# Designing a minibinder against holo-[acyl-carrier-protein] synthase

The target is bacterial holo-[acyl-carrier-protein] synthase: MMELYQGIDMVQVSKFRDVFRKHTNFASDIFTEKEREYCETRKDPHIHFAGRFAVKEAALKALGIGMSGSGIDHAFQEIETIPGASGKPLLGFSGWVEKISRKRGIRQITVSISHSGDYAVASVILVKENNV

The starting minibinder is: MSLAERAKKRYGLDPKGSLEDRKVIHQAYKLYKEAGPKKTPKLFLTLLQWALVNPSDDDFDEDDYEDDLEEMENQ

The two are predicted to dock like this:
Amino acid sequence: MMELYQGIDMVQVSKFRDVFRKHTNFASDIFTEKEREYCETRKDPHIHFAGRFAVKEAALKALGIGMSGSGIDHAFQEIETIPGASGKPLLGFSGWVEKISRKRGIRQITVSISHSGDYAVASVILVKENNV
Amino acid sequence: MSLAERAKKRYGLDPKGSLEDRKVIHQAYKLYKEAGPKKTPKLFLTLLQWALVNPSDDDFDEDDYEDDLEEMENQ
């Protein structure tokens, strides 16, 4: 039998841009090198960074991991958005997040990112298979 | 290094500075206190990252902050 876990998150791009500008260590603490390389080559990098931050939050919600949960220390970098061949984003887990995902029987991971106005939104769906 | 010093050093958030800075620091620390016995200074930094993007609308309680600041300076 299959179960679905869903998370959604929305980030205001203008406020996110202000945080980026004001706090120089923010990007390196949250985003992987690959995510930074991708976003920094885009026409408006902050829209893409905001979308990826929304993905990270949506993924944590789908996993049921609260901000004070064990292992959250590195979770932002362990949840990585990967550009797909068709331009469709893919989502990868590593480290502690990957281990939790495996323990919970997560077999498939899907992500969608959209931008409208001053907002980026991300949806993450995790597919759990309960049968052997 | 104390949690208060880490906020200032890593993100320029002054624990004795602007209301905006103190609100972010306090929001992160309130969540930090809810963490179990395995919490680390890295968790506090992660909560600061989150709080910077997700500002609270709650009223700022100066007395609670002063007490929490003393704790943050000793951790």

All structures and binding effects here are computed predictions, not measurements.

## Binder helix 1 and its surroundings

Problem: How does R10H, in the binder's first helix, compare with the starting baseline?

Solution: Predicted affinity is lower. Binder Arg10 lies against target Asn25, hydrogen-bonds to it through the backbone and forms a salt bridge with target Asp29. Shorter, mostly neutral histidine probably cannot replace that bridge, though the mutant yields no reliable pose to inspect.

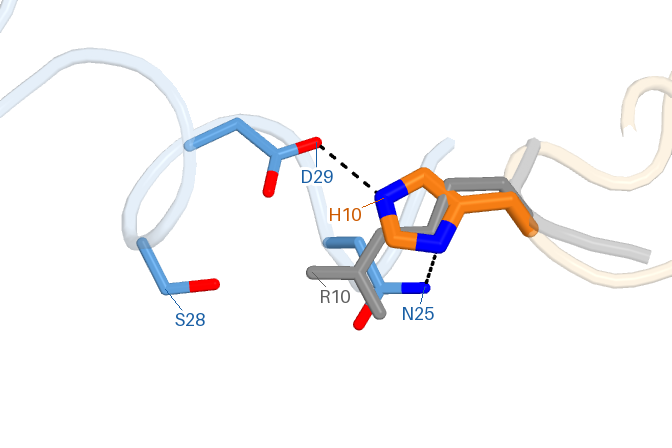
R10H beside target Asn25, Ser28 and Asp29, with the old side chain gray, the new orange and the target's residues blue. Only one of the repeated predictions is pictured each time, with dashes for its possible hydrogen bonds; the description keeps to bonds found in a majority of the models.

Problem: What does R10Y/Y11I/L43I do?

Solution: Predicted affinity is about unchanged, so the baseline stays. Binder positions 10 and 11 keep their backbone hydrogen bonds but lose their interactions with target Asp29, while Ile43 adds contact with target Asp73. The Asp29 interactions thus seem dispensable in this combination.

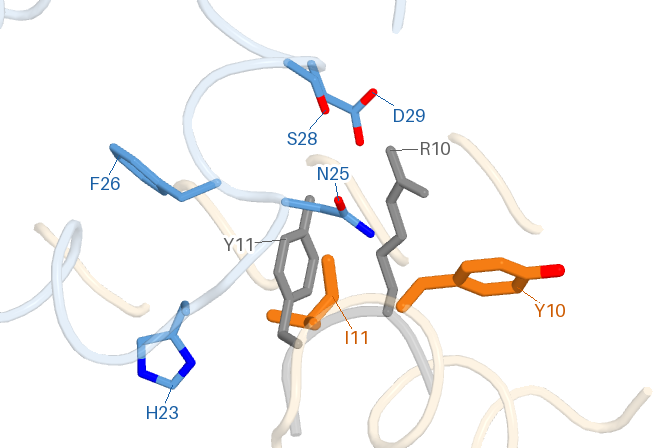
R10Y and Y11I near target His23, Asn25 and Asp29.

## Binder helix 3 and its neighbours

Problem: How does T40N/Q49A/V53L fare?

Solution: It far outperforms in silico and becomes the baseline. Asn40, in a binder loop, retains threonine's hydrogen bond to target Asp73. In helix 3, Ala49 touches target Phe26 as well as Ile30, and Leu53 additionally reaches target Val19. This mutant alone cannot apportion the credit.

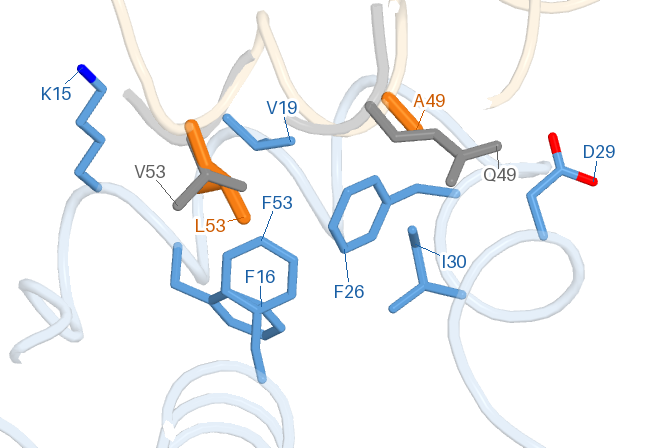
Q49A and V53L among target Phe16, Val19, Phe26, Ile30 and Phe53.

Problem: What happens when L53V restores the original valine?

Solution: Predicted affinity is higher, and this mutant becomes the baseline. Binder Val53 gives up target Val19 but stays against Phe16, Phe26 and Phe53, while binder Glu34 gains a hydrogen bond to target Ser68. The aromatic cluster apparently prefers the smaller side chain, and the earlier gain points to T40N, Q49A or both.

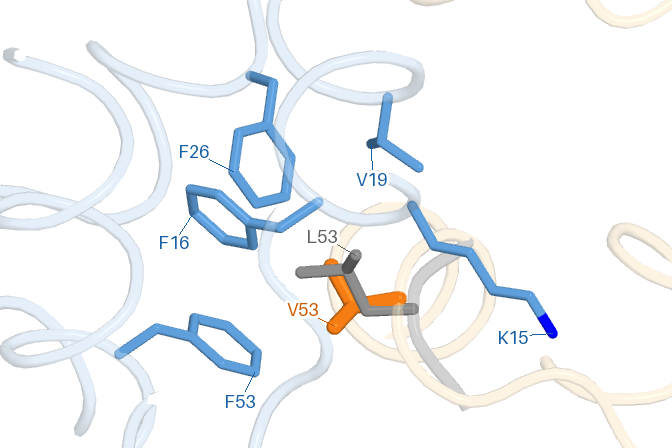
L53V beside target Phe16, Val19, Phe26 and Phe53.

Problem: What is the effect of E34Y/K42H/W50S, spanning helices 2 and 3?

Solution: It is predicted to diminish binding greatly, and no trustworthy pose emerges. In the baseline, binder Glu34 bonds to target Ser68, Lys42 rests on target Asp73 and His74, and Trp50 bonds to target Glu57 while covering Met67. Serine would leave much of tryptophan's space empty, but any of the replacements could be responsible.

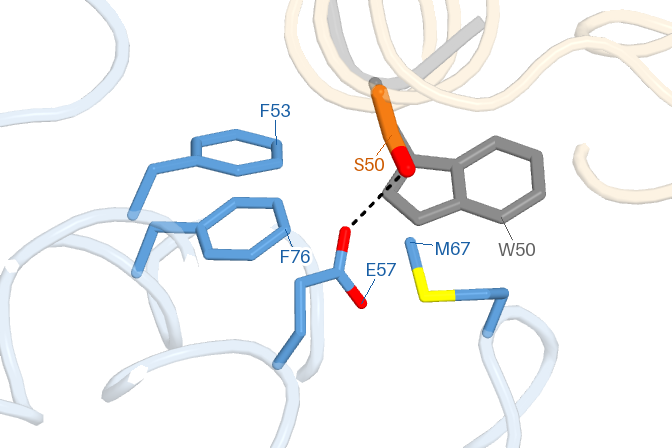
W50S with target Phe53, Glu57, Met67 and Phe76.

Problem: How does K42L compare?

Solution: Predicted affinity is much lower. Binder Leu42 still touches target Asp73 and His74, but hydrogen bonds disappear from binder Glu34 to target Ser68 and from binder Asn40 to Asp73. Lysine's positive charge probably suits the acidic Asp73 better than a hydrocarbon does.

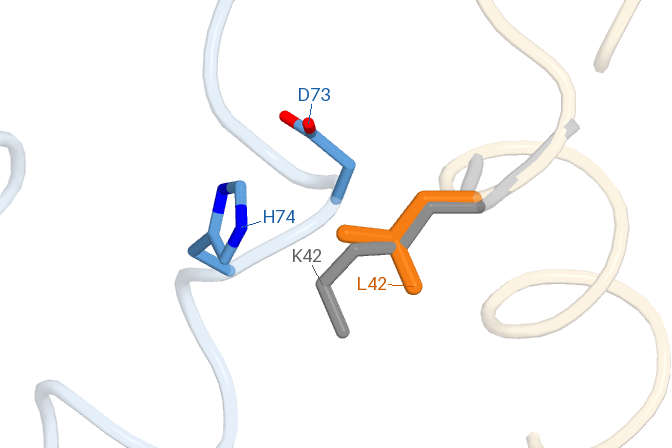
K42L next to target Asp73 and His74.

Problem: And L43K, one position along?

Solution: This replacement is predicted to boost binding and joins the baseline. Binder Leu43 lay against target Ile72 and Asp73. Lys43 keeps the Ile72 contact and hydrogen-bonds to the backbone of target Ser68. Lysine plausibly serves twice here, with a greasy stem and a polar tip.

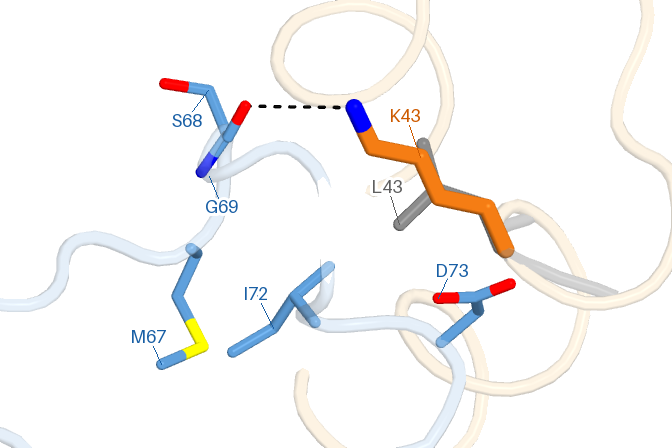
L43K alongside target Ser68, Ile72 and Asp73.

Problem: What follows from E34N/K43A/A49D?

Solution: The mutant underperforms badly in silico. Binder position 34 only grazes target Ser68, before and after. Ala43 loses lysine's hydrogen bond and scarcely reaches target Ile72, while Asp49 brings a negative charge close to target Asp29. Lost contact and repulsion could both contribute.

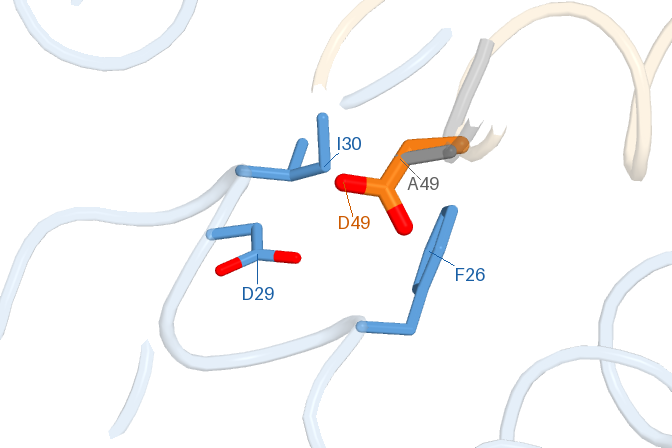
A49D near target Phe26, Asp29 and Ile30.

## The later turns of binder helix 3

Problem: How does the aromatic replacement W50F perform?

Solution: Predicted affinity falls below the baseline's. Binder Phe50 still meets target Met67 but loses tryptophan's hydrogen bond to Glu57 and its contact with Phe76. The larger ring and its NH donor both seem useful.

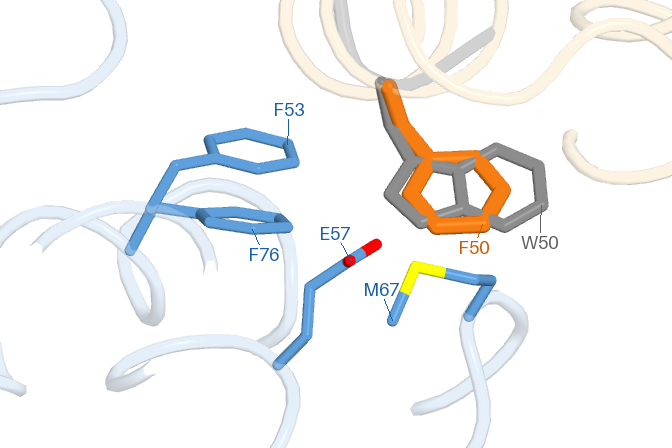
W50F with target Glu57, Met67 and Phe76.

Problem: What does L47Y change?

Solution: It underperforms in silico. Binder Tyr47 keeps leucine's contact with target Met67, bonds to that residue's backbone and reaches Ile72. However, binder Leu31 no longer touches Met67. The bulkier ring may disturb the surrounding fit, so added contacts need not help.

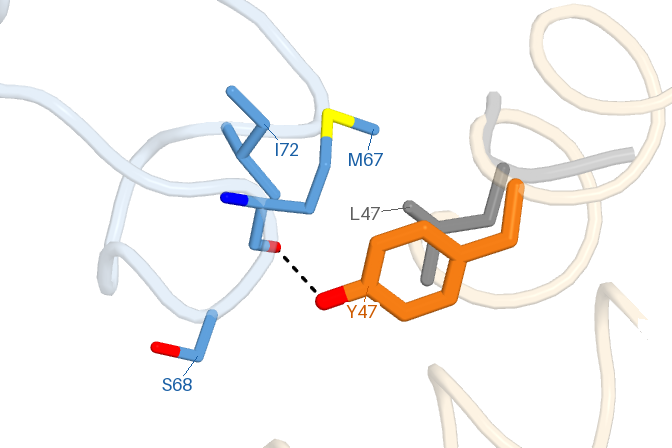
L47Y beside target Met67, Ser68 and Ile72.

Problem: How does A49R fare?

Solution: Predicted affinity drops sharply, and the complex cannot be modelled with confidence. Binder Ala49 sits against target Phe26 and Ile30. Although arginine could in principle pair with target Asp29, this hydrophobic spot probably has little room for a long, charged side chain.

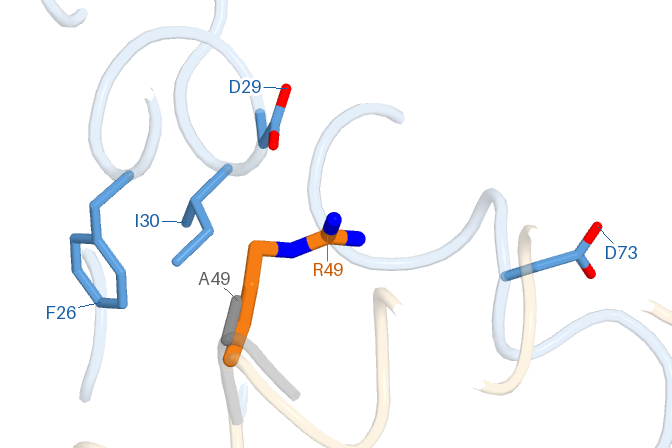
A49R near target Phe26, Asp29, Ile30 and Asp73.

Problem: What about L52E?

Solution: It is predicted to diminish binding severely. Binder Glu52 preserves leucine's contacts with target Val19 and His23, adding a salt bridge to Lys22 and a hydrogen bond to His23. These contacts do not explain the loss; the cost of partly burying a charge beside Val19 might.

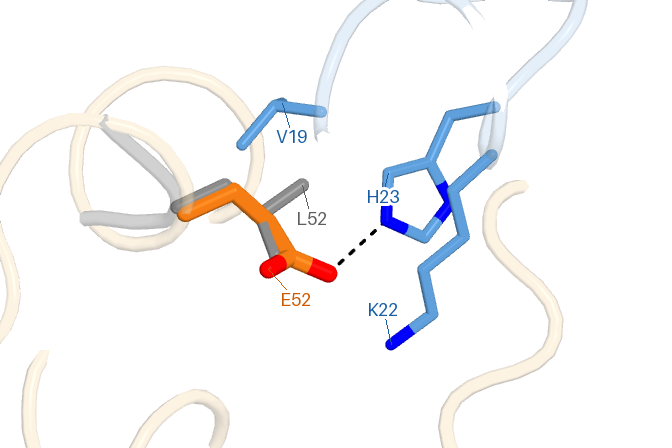
L52E against target Val19, Lys22 and His23.

## Binder helix 1 and the start of helix 3

Problem: What is the result of Y11D/E34F/K43E?

Solution: The mutant falls far behind in silico, with no dependable pose. Baseline Tyr11 lies against target His23, Asn25 and Phe26 and bonds to Asp29. Aspartate would remove that ring and might repel Asp29, while binder Glu43 could not donate lysine's hydrogen bond. The individual effects remain unresolved.

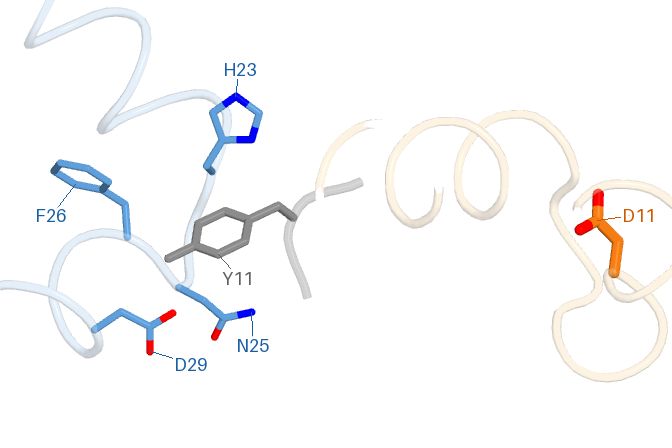
Y11D, laid onto the baseline's pose, near target His23, Asn25, Phe26 and Asp29.

Problem: How does K43G compare?

Solution: Predicted affinity is lower. Binder Gly43 merely brushes target Asp73, giving up both the Ser68 hydrogen bond and the Ile72 contact. This supports a role for lysine's side chain, though glycine may also loosen the helix.

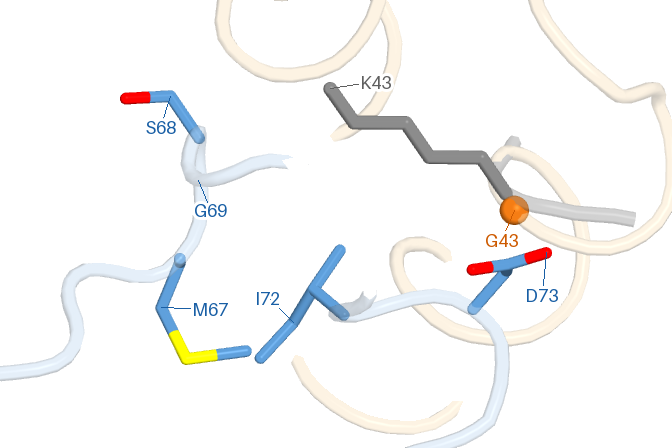
K43G with target Ser68, Ile72 and Asp73.

Problem: What does R10D do?

Solution: It underperforms in silico. Binder Asp10 retains the backbone hydrogen bond to target Asn25 but loses arginine's packing there and the Asp29 salt bridge. The earlier mutant containing Tyr10 lost these too without a net penalty, so aspartate's charge or short length may also matter.

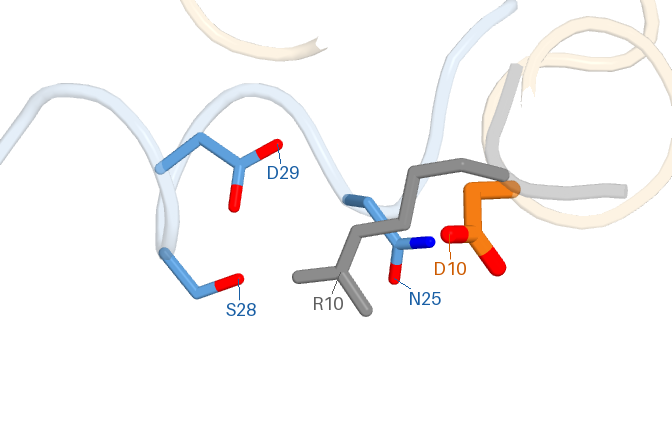
R10D beside target Asn25, Ser28 and Asp29.

Problem: How does R10E/K43R/A49D fare?

Solution: Predicted affinity is far lower. Binder Glu10 loses the salt bridge to target Asp29, and Arg43 touches target Ile72 and Asp73 without bonding to Ser68. Asp49 again crowds Asp29 with like charge, and binder Tyr11 loses its packing on target His23, Asn25 and Phe26. No replacement can be blamed individually.

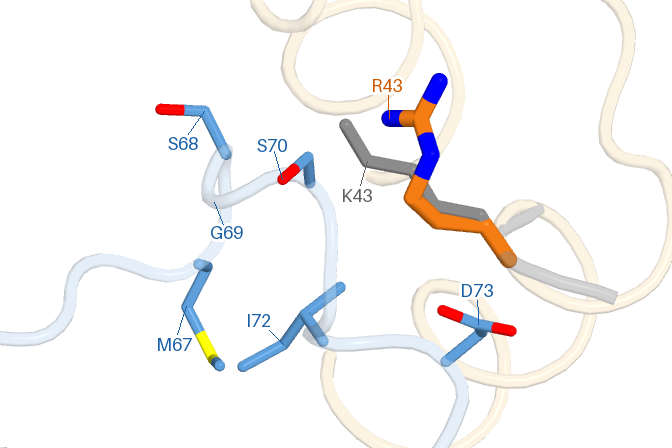
K43R alongside target Ser68, Ile72 and Asp73.

## The interface as a whole

The best design carries T40N/L43K/Q49A and far outperforms the start in silico, with a confidently modelled interface: MSLAERAKKRYGLDPKGSLEDRKVIHQAYKLYKEAGPKKNPKKFLTLLAWALVNPSDDDFDEDDYEDDLEEMENQ

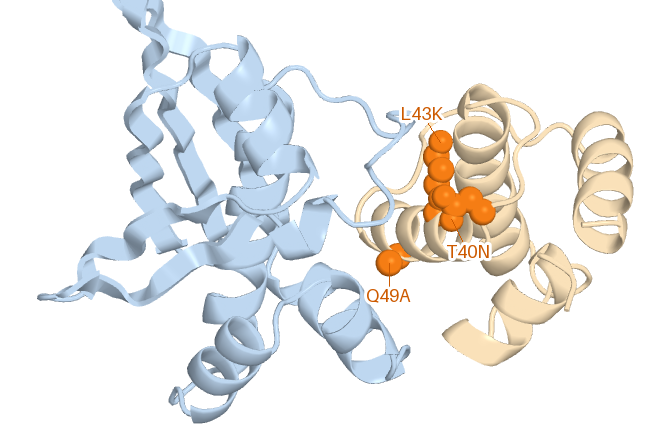
The final complex, with the target pale blue, the binder pale orange and side chains that differ from the start as orange spheres.

The predictions favor a closely fitted hydrophobic face on binder helix 3. It has leucine at 47 against target Met67, a small residue at 49 against Phe26 and Ile30, leucine at 52 against Val19, and valine at 53 among the target's phenylalanines. Tryptophan at 50 combines broad packing with a hydrogen bond to target Glu57.

Along the target's Ser68–His74 loop, they favor lysines at binder positions 42 and 43, with Asn40 bonding to target Asp73. Binder Thr46 and Asn54 also form hydrogen bonds but are untested. On helix 1, Arg10 and Tyr11 suit target Asn25 and Asp29, although one alternative combination is tolerated.

The predictions disfavor extra bulk at binder positions 47 and 53, charge at 49 or 52, a smaller ring at 50, leucine at 42, glycine at 43, and histidine or aspartate at 10.